Side-chain chemistry at a nanobody interface with glutamate-1-semialdehyde 2,1-aminomutase

A surface that mixes charged and oily groups poses an awkward chemical problem: a binder must cover the hydrophobic side chains without stranding polar groups away from water. The site studied here, on glutamate-1-semialdehyde 2,1-aminomutase from an Actinomycetes bacterium, was of this kind. Its helices carried aspartates beside methionine, leucine and phenylalanine, and the neighbouring loops offered basic side chains and exposed backbone. The binder was a nanobody (VHH) of 120 residues. Every structure and binding outcome here was computed, with no affinity measurement behind it.

Target sequence: MAATVATLKLLKSEAPHQAIAKTGTALMEGLRELFTKHGITHEIVGYPAVFNVRFDLQGPTDYRSAMKANRAMYLDFAFDLLQRGVRILPRGTWFLSSAHTDNDIAKTLATVDEVLGLRAT

Starting nanobody: DVQLVESGGGLVQPGGSLRLSCAASGDIFSRLALGWYRQAPGKQRELVATIGRRGATDYADSVKGRFTISRDNAKNTVYLQMNSLRPEDTAVYYCNALRGYGLGPSGDYWGQGTLVTVSS

Predicted structure:
Amino acid sequence: MAATVATLKLLKSEAPHQAIAKTGTALMEGLRELFTKHGITHEIVGYPAVFNVRFDLQGPTDYRSAMKANRAMYLDFAFDLLQRGVRILPRGTWFLSSAHTDNDIAKTLATVDEVLGLRAT
Amino acid sequence: DVQLVESGGGLVQPGGSLRLSCAASGDIFSRLALGWYRQAPGKQRELVATIGRRGATDYADSVKGRFTISRDNAKNTVYLQMNSLRPEDTAVYYCNALRGYGLGPSGDYWGQGTLVTVSS
């Protein structure tokens, strides 16, 4: 019985990593879809629990223009999200915890979609 | 719509300075992200500098430390101060404005350009 209890504890301790993998993957893929939908050149690299988002102003325009980060645009993005209750780090790192639900991801993606659709009027 | 008009280009000796200006029409200037691009003869257009709605700046490595982008929302104008100019800075310089995120059909404006020549 002792070996069974230890096995169940190990399985329970791994469940948060599996949940983060699902929600983090959903968030990363949703962000890629939204950035592409809105015509934003970007890179998303890393793992579901911790990944980095980078905006690029435009794709390469010559041999020296391996993508330049559009840090200014990302800071404006972070500010627009904050005004709508979504806080992200200005340097582009996104952290997820096992406490994040599918509903949290859906709400975040909906807010991102709204912000990316804003146009000065 | 937004119309952009660049000025301040000209002939300058190496080591010299120029200040480019880009005046924008309309009343939405403070809500635009702005940038300067350049295209040298026989080369593709390249990013020089950008400035966000909230004033954060980005620079191409080739101009960092020599060029400064700034904006004056009261005058609807974005500037590029170019110091320590080199012959390789010779190009047509273009002002660019973004109304939002991404390059949507009506969110990306360009001026006609102003020529900068740095002659040895």
């Amino acid at each position: 019985m002792a070996a069974t209890v230890a096995t169940l504890k190990l399985l329970k301790s791994e469940a948060p990593h599996q949940a983060i993998a699902k929600t983090g993957t959903a968030l990363m893929e949703g962000l890629r879809e939204l950035f592409t939908k809105h015509g934003i050149t970007h890179e998303i690299v890393g793992y579901p629990a911790v990944f980095n988002v980078r905006f690029d102003l435009q794709g390469p325009t010559d041999y020296r223009s391996a993508m330049k980060a559009n840090r200014a645009m990302y800071l404006d993005f972070a500010f627009d999200l904050l005004q709508r209750g979504v806080r992200i780090l200005p340097r582009g790192t996104w952290f997820l915890s096992s406490a994040h639900t599918d509903n949290d991801i859906a709400k975040t993606l909906a807010t991102v979609d709204e912000v990316l659709g804003l146009r000065a009027t | 719509d937004v119309q952009l008009v660049e000025s301040g280009g000209g002939l300058v000796q190496p080591g010299g300075s120029l200040r480019l200006s880009c005046a924008a029409s309309g009343d939405i200037f403070s809500r635009l992200a702005l940038g300067w691009y350049r295209q040298a003869p026989g080369k593709q257009r390249e990013l020089v500098a950008t400035i966000g709605r909230r004033g954060a700046t980005d620079y191409a490595d080739s101009v960092k430390g020599r060029f400064t982008i700034s904006r004056d929302n009261a005058k609807n104008t974005v500037y590029l101060q170019m110091n320590s100019l080199r012959p390789e800075d010779t190009a047509v310089y273009y002002c660019n404005a973004l109304r939002g995120y991404g390059l949507g059909p009506s969110g990306d404006y360009w001026g006609q350009g102003t020529l900068v020549t740095v002659s040895s």

Residues are numbered sequentially along each chain, not by an antibody convention. In the starting model, the nanobody's CDR2 loop lay against target residues R71 to D80, while Y101 of CDR3 sat among target M73, F77, V115 and L116. CDR1 reached the end of the target chain, and the framework added contacts of its own. Each round made one replacement in the nanobody and compared the result with the baseline, the best design up to that point.

Round 1. R54V, in CDR2, was predicted to bind more weakly. The arginine had packed against target F79. Valine kept that contact and added a backbone hydrogen bond to target D76, but the binder shifted on the surface. Despite some new packing on target M73, nanobody D61 lost its salt bridge to target K68, and CDR1 lost contacts with target T121. These distant losses may have outweighed the gains, and the starting design remained the baseline.

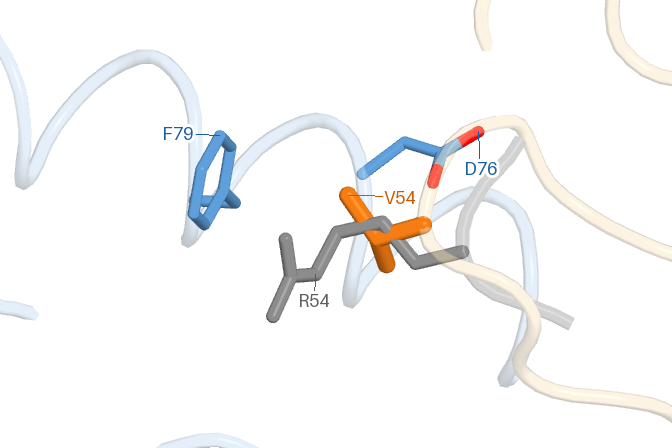
R54V near target D76 and F79, with the old side chain in gray, the new one in orange and the target's residues in blue. The close-ups each come from a single predicted structure, whose polar contacts are dashed; a bond that most other predictions lack is treated as absent in the text.

Round 2. R53Y, also in CDR2, brought a large predicted loss. The arginine had formed salt bridges with target D76 and D80, as well as packing on D76 and hydrogen bonding to it through the backbone. With tyrosine, the binder could not be placed reliably. A neutral ring was probably a poor substitute for a positive charge facing neighbouring carboxylates.

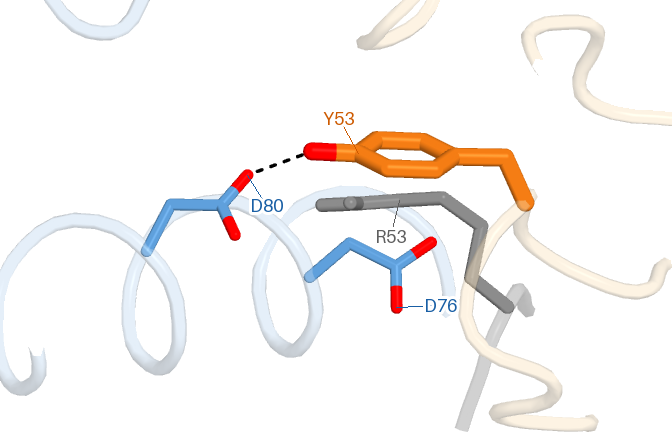
R53Y beside target D76 and D80.

Round 3. With P105S, in CDR3, the modelled interaction got stronger. Proline had made no consistent contact with the target, and serine only grazed target R119, while nanobody I28 stopped packing on target T121. The contacts did not explain the gain, though removing proline's ring may have let the loop settle more comfortably. This design became the baseline.

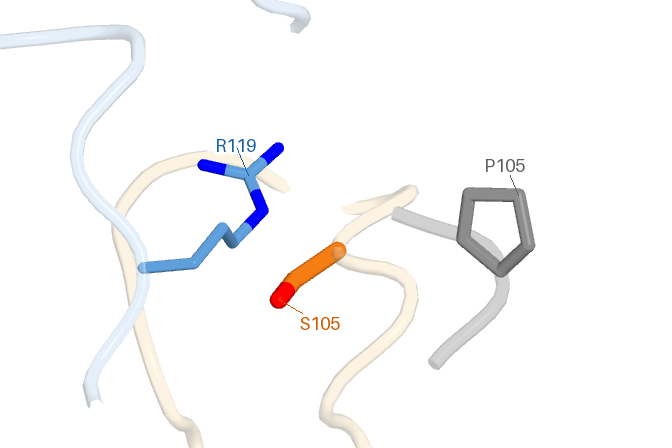
P105S near target R119, with the old binder laid onto the new pose.

Round 4. L32Y, in CDR1, was predicted to bind much more weakly. Leucine had only brushed target A120, yet the tyrosine variant had no dependable binding arrangement. So little direct contact was at stake that leucine's role may have been to support the nanobody's own loops.

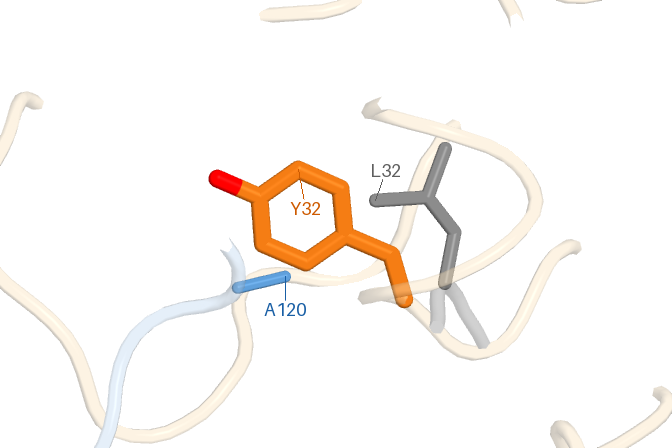
L32Y near target A120, with the variant laid onto the earlier design's pose.

Round 5. For R54I, the predicted effect was negative. Isoleucine kept the packing on target F79 and the backbone hydrogen bond to target D76 that arginine made in this baseline, and it also reached target L75. Elsewhere, however, nanobody R99 and Y101 lost hydrogen bonds to the backbone of target A120 and D76, respectively. The extra hydrophobic contact seemed to come at the expense of CDR3's fit.

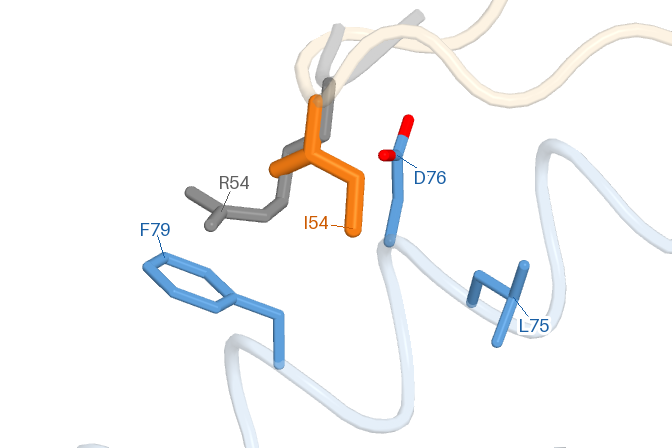
R54I beside target L75, D76 and F79.

Round 6. L32M made the modelled interaction much weaker. Like leucine, methionine hardly reached target A120, and nanobody I28 even gained packing on target A120 and T121. These contacts did not account for the loss. Since methionine is hydrophobic and similar in size, leucine's branched shape may have been what mattered.

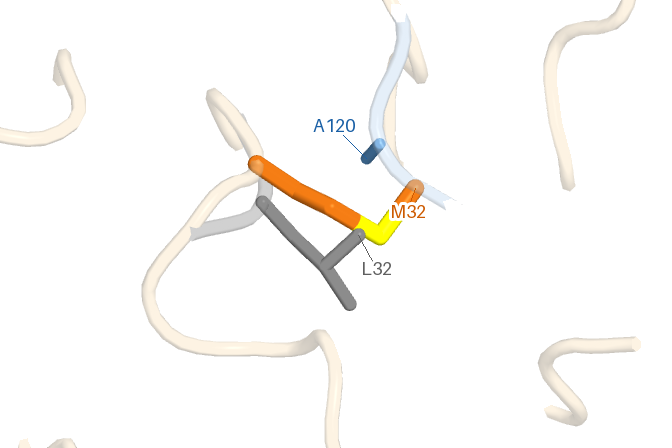
L32M near target A120.

Round 7. L103M, in CDR3, left predicted binding essentially unchanged. Leucine had skimmed target H38, G39 and G59, whereas methionine packed on G39. Meanwhile, nanobody R54 lost its backbone hydrogen bond to target D76. The position appeared to tolerate either hydrophobic side chain, and the baseline kept its leucine.

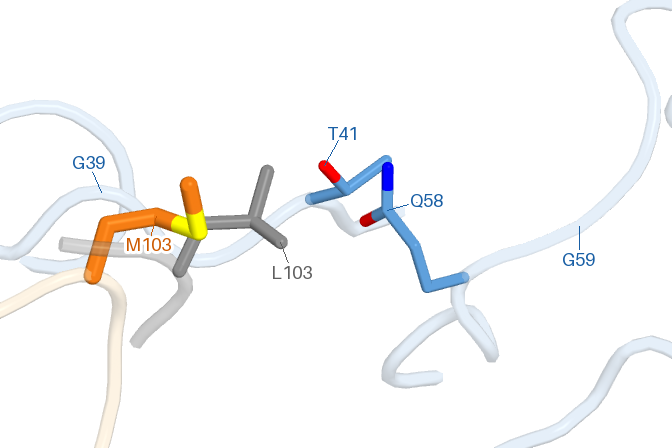
L103M among target G39, T41, Q58 and G59.

Round 8. R54V, now made alongside S105, gave a predicted gain. Valine retained arginine's packing on target F79 and backbone hydrogen bond to target D76, and added packing on target L75. Nanobody A56 also reached L75, and Y101 gained a backbone hydrogen bond to target R119. Isoleucine had touched the same residues, so the smaller valine perhaps fitted this patch without unsettling CDR3. The contrast with round 1 showed that the same replacement could depend on a residue in another loop. The baseline now carried both P105S and R54V.

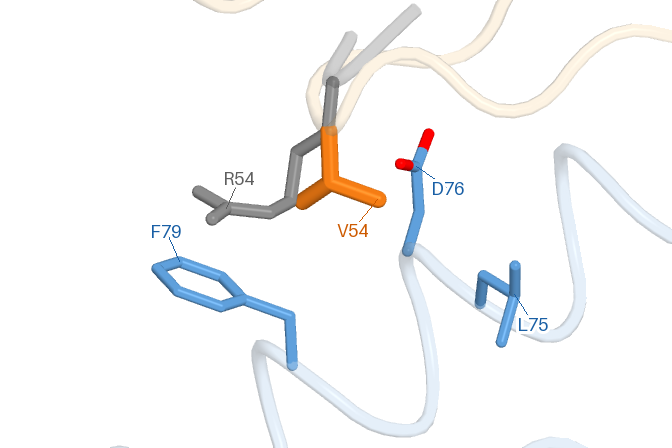
R54V beside target L75, D76 and F79.

Round 9. G102R, in CDR3, led to a large predicted loss. Glycine had lain lightly against target H38, G39 and I40. Arginine packed on G39, but the adjacent nanobody Y101 lost its hydrogen bonds to target D76, F77 and R119. Glycine's small size or backbone freedom probably helped to seat the tyrosine.

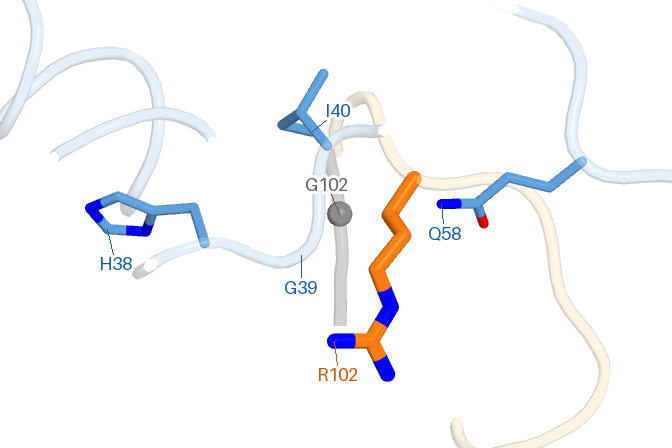
G102R near target H38, G39, I40 and Q58.

Round 10. The L32F variant was predicted to bind far more weakly. Phenylalanine turned leucine's glancing touch on target A120 into real packing, but nanobody R99 lost its backbone hydrogen bond to that residue, and Y101 lost its bonds to the backbone of target D76 and F77. Together with the tyrosine and methionine results, this suggested that leucine's particular shape supported the binding loops.

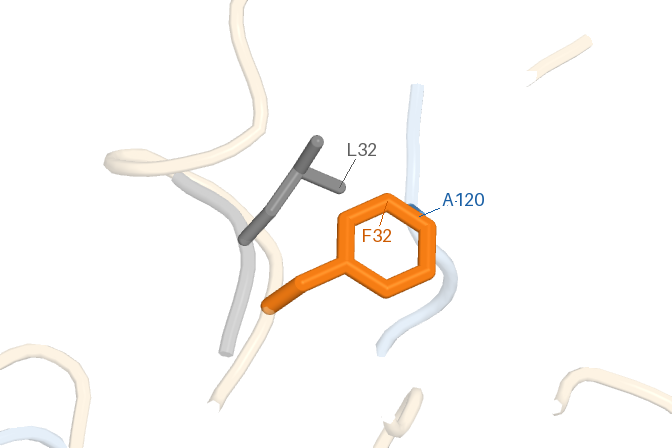
L32F beside target A120.

Round 11. Y101F had a strongly negative predicted effect. Tyrosine had packed on target M73, D76, F77, V115 and L116, and had hydrogen bonded to target D80, R119 and the backbone of D76 and F77. Phenylalanine lacks only the hydroxyl, yet no convincing complex emerged. The hydroxyl therefore seemed essential, presumably because it satisfied polar groups within a largely oily pocket.

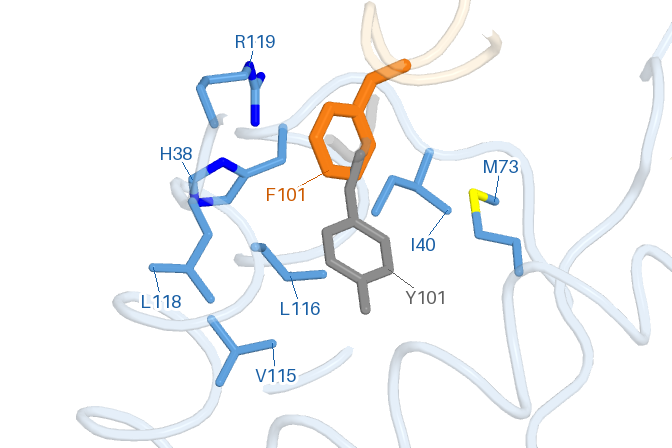
Y101F among target H38, I40, M73, V115, L116, L118 and R119, with the variant laid onto the earlier design's pose.

Round 12. After R99Q, in CDR3, the modelled interaction was much weaker. Arginine had packed along target R119 and A120, with a backbone-to-backbone hydrogen bond to A120. Glutamine still packed on A120 and hydrogen bonded to its backbone, but no longer lay against R119. Nanobody Y101 also lost its bonds to the backbone of target D76 and F77. The longer arginine may have braced CDR3 against the end of the target chain.

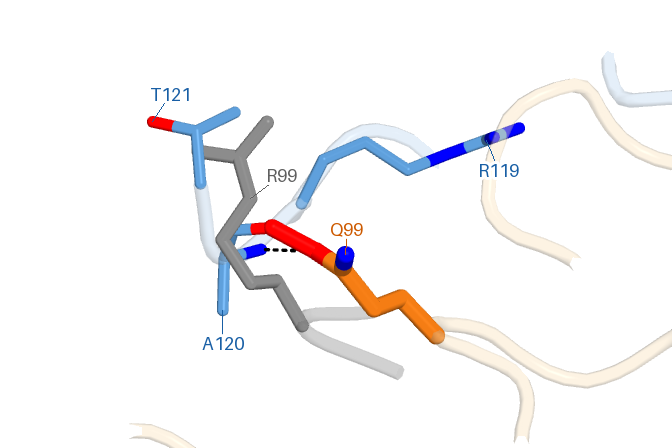
R99Q beside target R119, A120 and T121.

Round 13. A56S, in CDR2, produced a large predicted loss. Serine packed on target A72 and L75 just as alanine had, but the binder moved. Nanobody R53 lost its packing and salt bridge with target D76, and V54 slipped off target L75. A hydroxyl is costly to bury without a partner, which may explain why so small an addition disturbed this nonpolar contact.

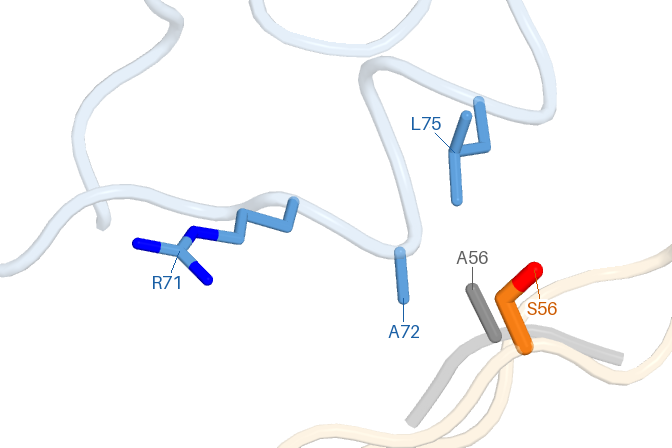
A56S near target R71, A72 and L75.

Round 14. Y101E was predicted to bind much more weakly, and its position on the target was uncertain. Glutamate could hardly reproduce the ring's packing on target M73, F77, V115 and L116. It would also have brought negative charge close to target D76 and D80, a likely further penalty.

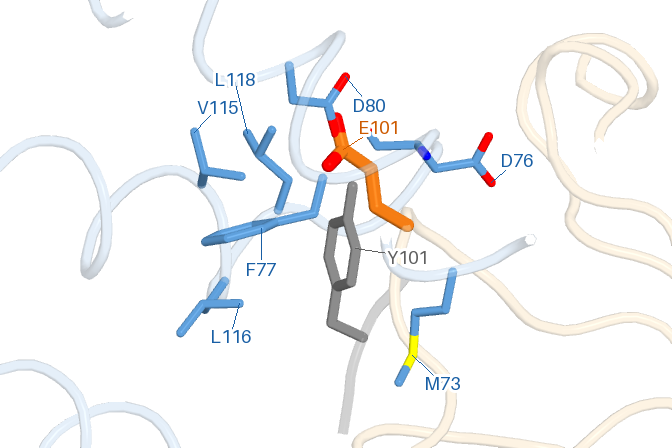
Y101E among target M73, D76, F77, D80, V115, L116 and L118, with the variant laid onto the earlier design's pose.

Round 15. For Y101K, the predicted effect was strongly negative. Lysine might in principle have paired with target D80, one of tyrosine's hydrogen-bond partners, but no trustworthy binding mode was found. With phenylalanine and glutamate also faring poorly, the pocket appeared to need the ring and hydroxyl together.

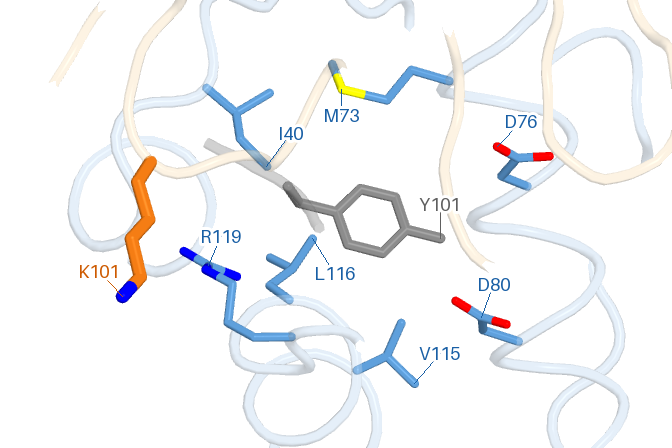
Y101K among target I40, M73, D76, D80, V115, L116 and R119, with the variant laid onto the earlier design's pose.

Round 16. D58R, in CDR2, caused a large predicted loss. Aspartate had formed a salt bridge with target R71, hydrogen bonded to the backbone of target R71 and A72, and packed on target L57, N70 and R71. The arginine variant could not be positioned with confidence. Reversing the charge probably introduced repulsion and removed an acceptor suited to backbone NH groups at the start of a helix.

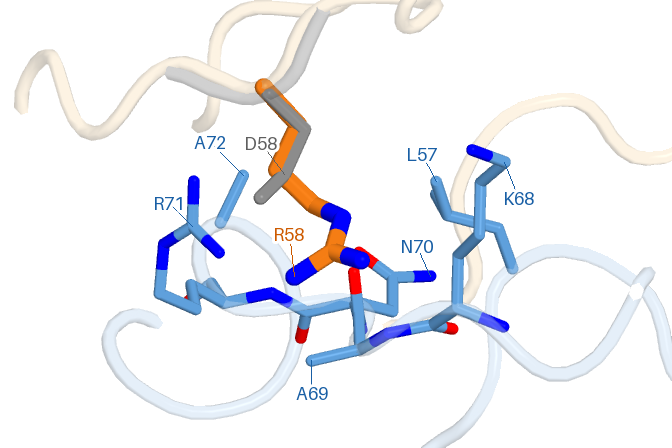
D58R among target L57, K68, A69, N70, R71 and A72, with the variant laid onto the earlier design's pose.

Round 17. With G104R, in CDR3, the modelled interaction became far weaker. Glycine had just touched target R119, while arginine found no lasting partner. Nanobody Y101 lost its backbone hydrogen bond to R119, and nanobody L47 and D58 lost their packing on target L57, although L103 gained a contact there. The loop may have needed glycine's flexibility, or the new charge may have been unwelcome near R119.

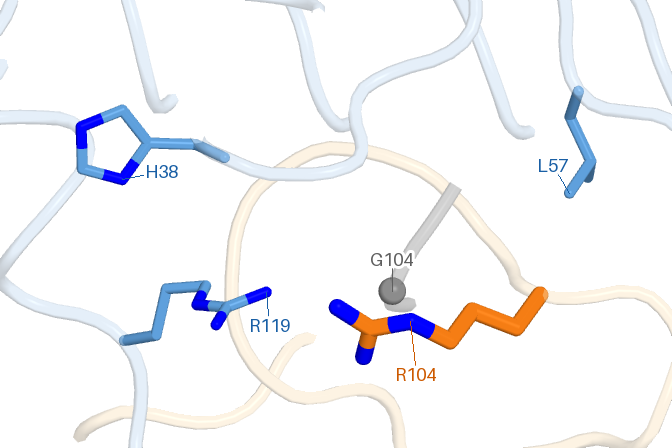
G104R near target H38, L57 and R119, with the old binder laid onto the new pose.

The best design overall was that of round 8, carrying P105S and R54V. It was predicted to bind much more tightly than the starting nanobody, and its interface was modelled with confidence.

Final nanobody: DVQLVESGGGLVQPGGSLRLSCAASGDIFSRLALGWYRQAPGKQRELVATIGRVGATDYADSVKGRFTISRDNAKNTVYLQMNSLRPEDTAVYYCNALRGYGLGSSGDYWGQGTLVTVSS

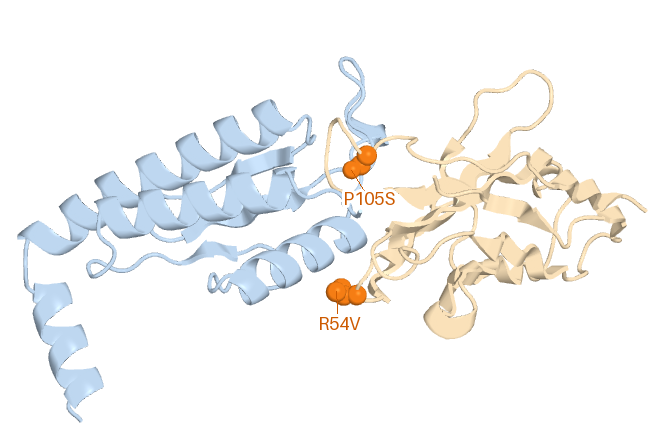
The whole final complex, with the target in pale blue, the binder in pale orange and the side chains that differ from the start as orange spheres.

For this target, the predictions favored a tyrosine at nanobody position 101, packing among target M73, F77, V115 and L116 while hydrogen bonding to D80 and nearby backbone. They also favored complementary charges in CDR2, with R53 facing target D76 and D80, and D58 facing target R71. The target patch of A72, L75 and F79 was best met by small nonpolar side chains: alanine at 56 and valine at 54, the latter only when serine had replaced proline at 105. Around the tyrosine, the preferred nanobody residues were R99 along target R119 and A120, glycines at 102 and 104, and leucine at 32, while position 103 accepted leucine or methionine.

The predictions argued against removing the tyrosine's ring or hydroxyl, neutralizing or reversing those CDR2 charges, adding a hydroxyl at 56, shortening R99, putting arginine in place of the CDR3 glycines, or exchanging L32 for methionine or an aromatic residue. Extra packing was generally a poor trade when it cost the hydrogen bonds around nanobody Y101.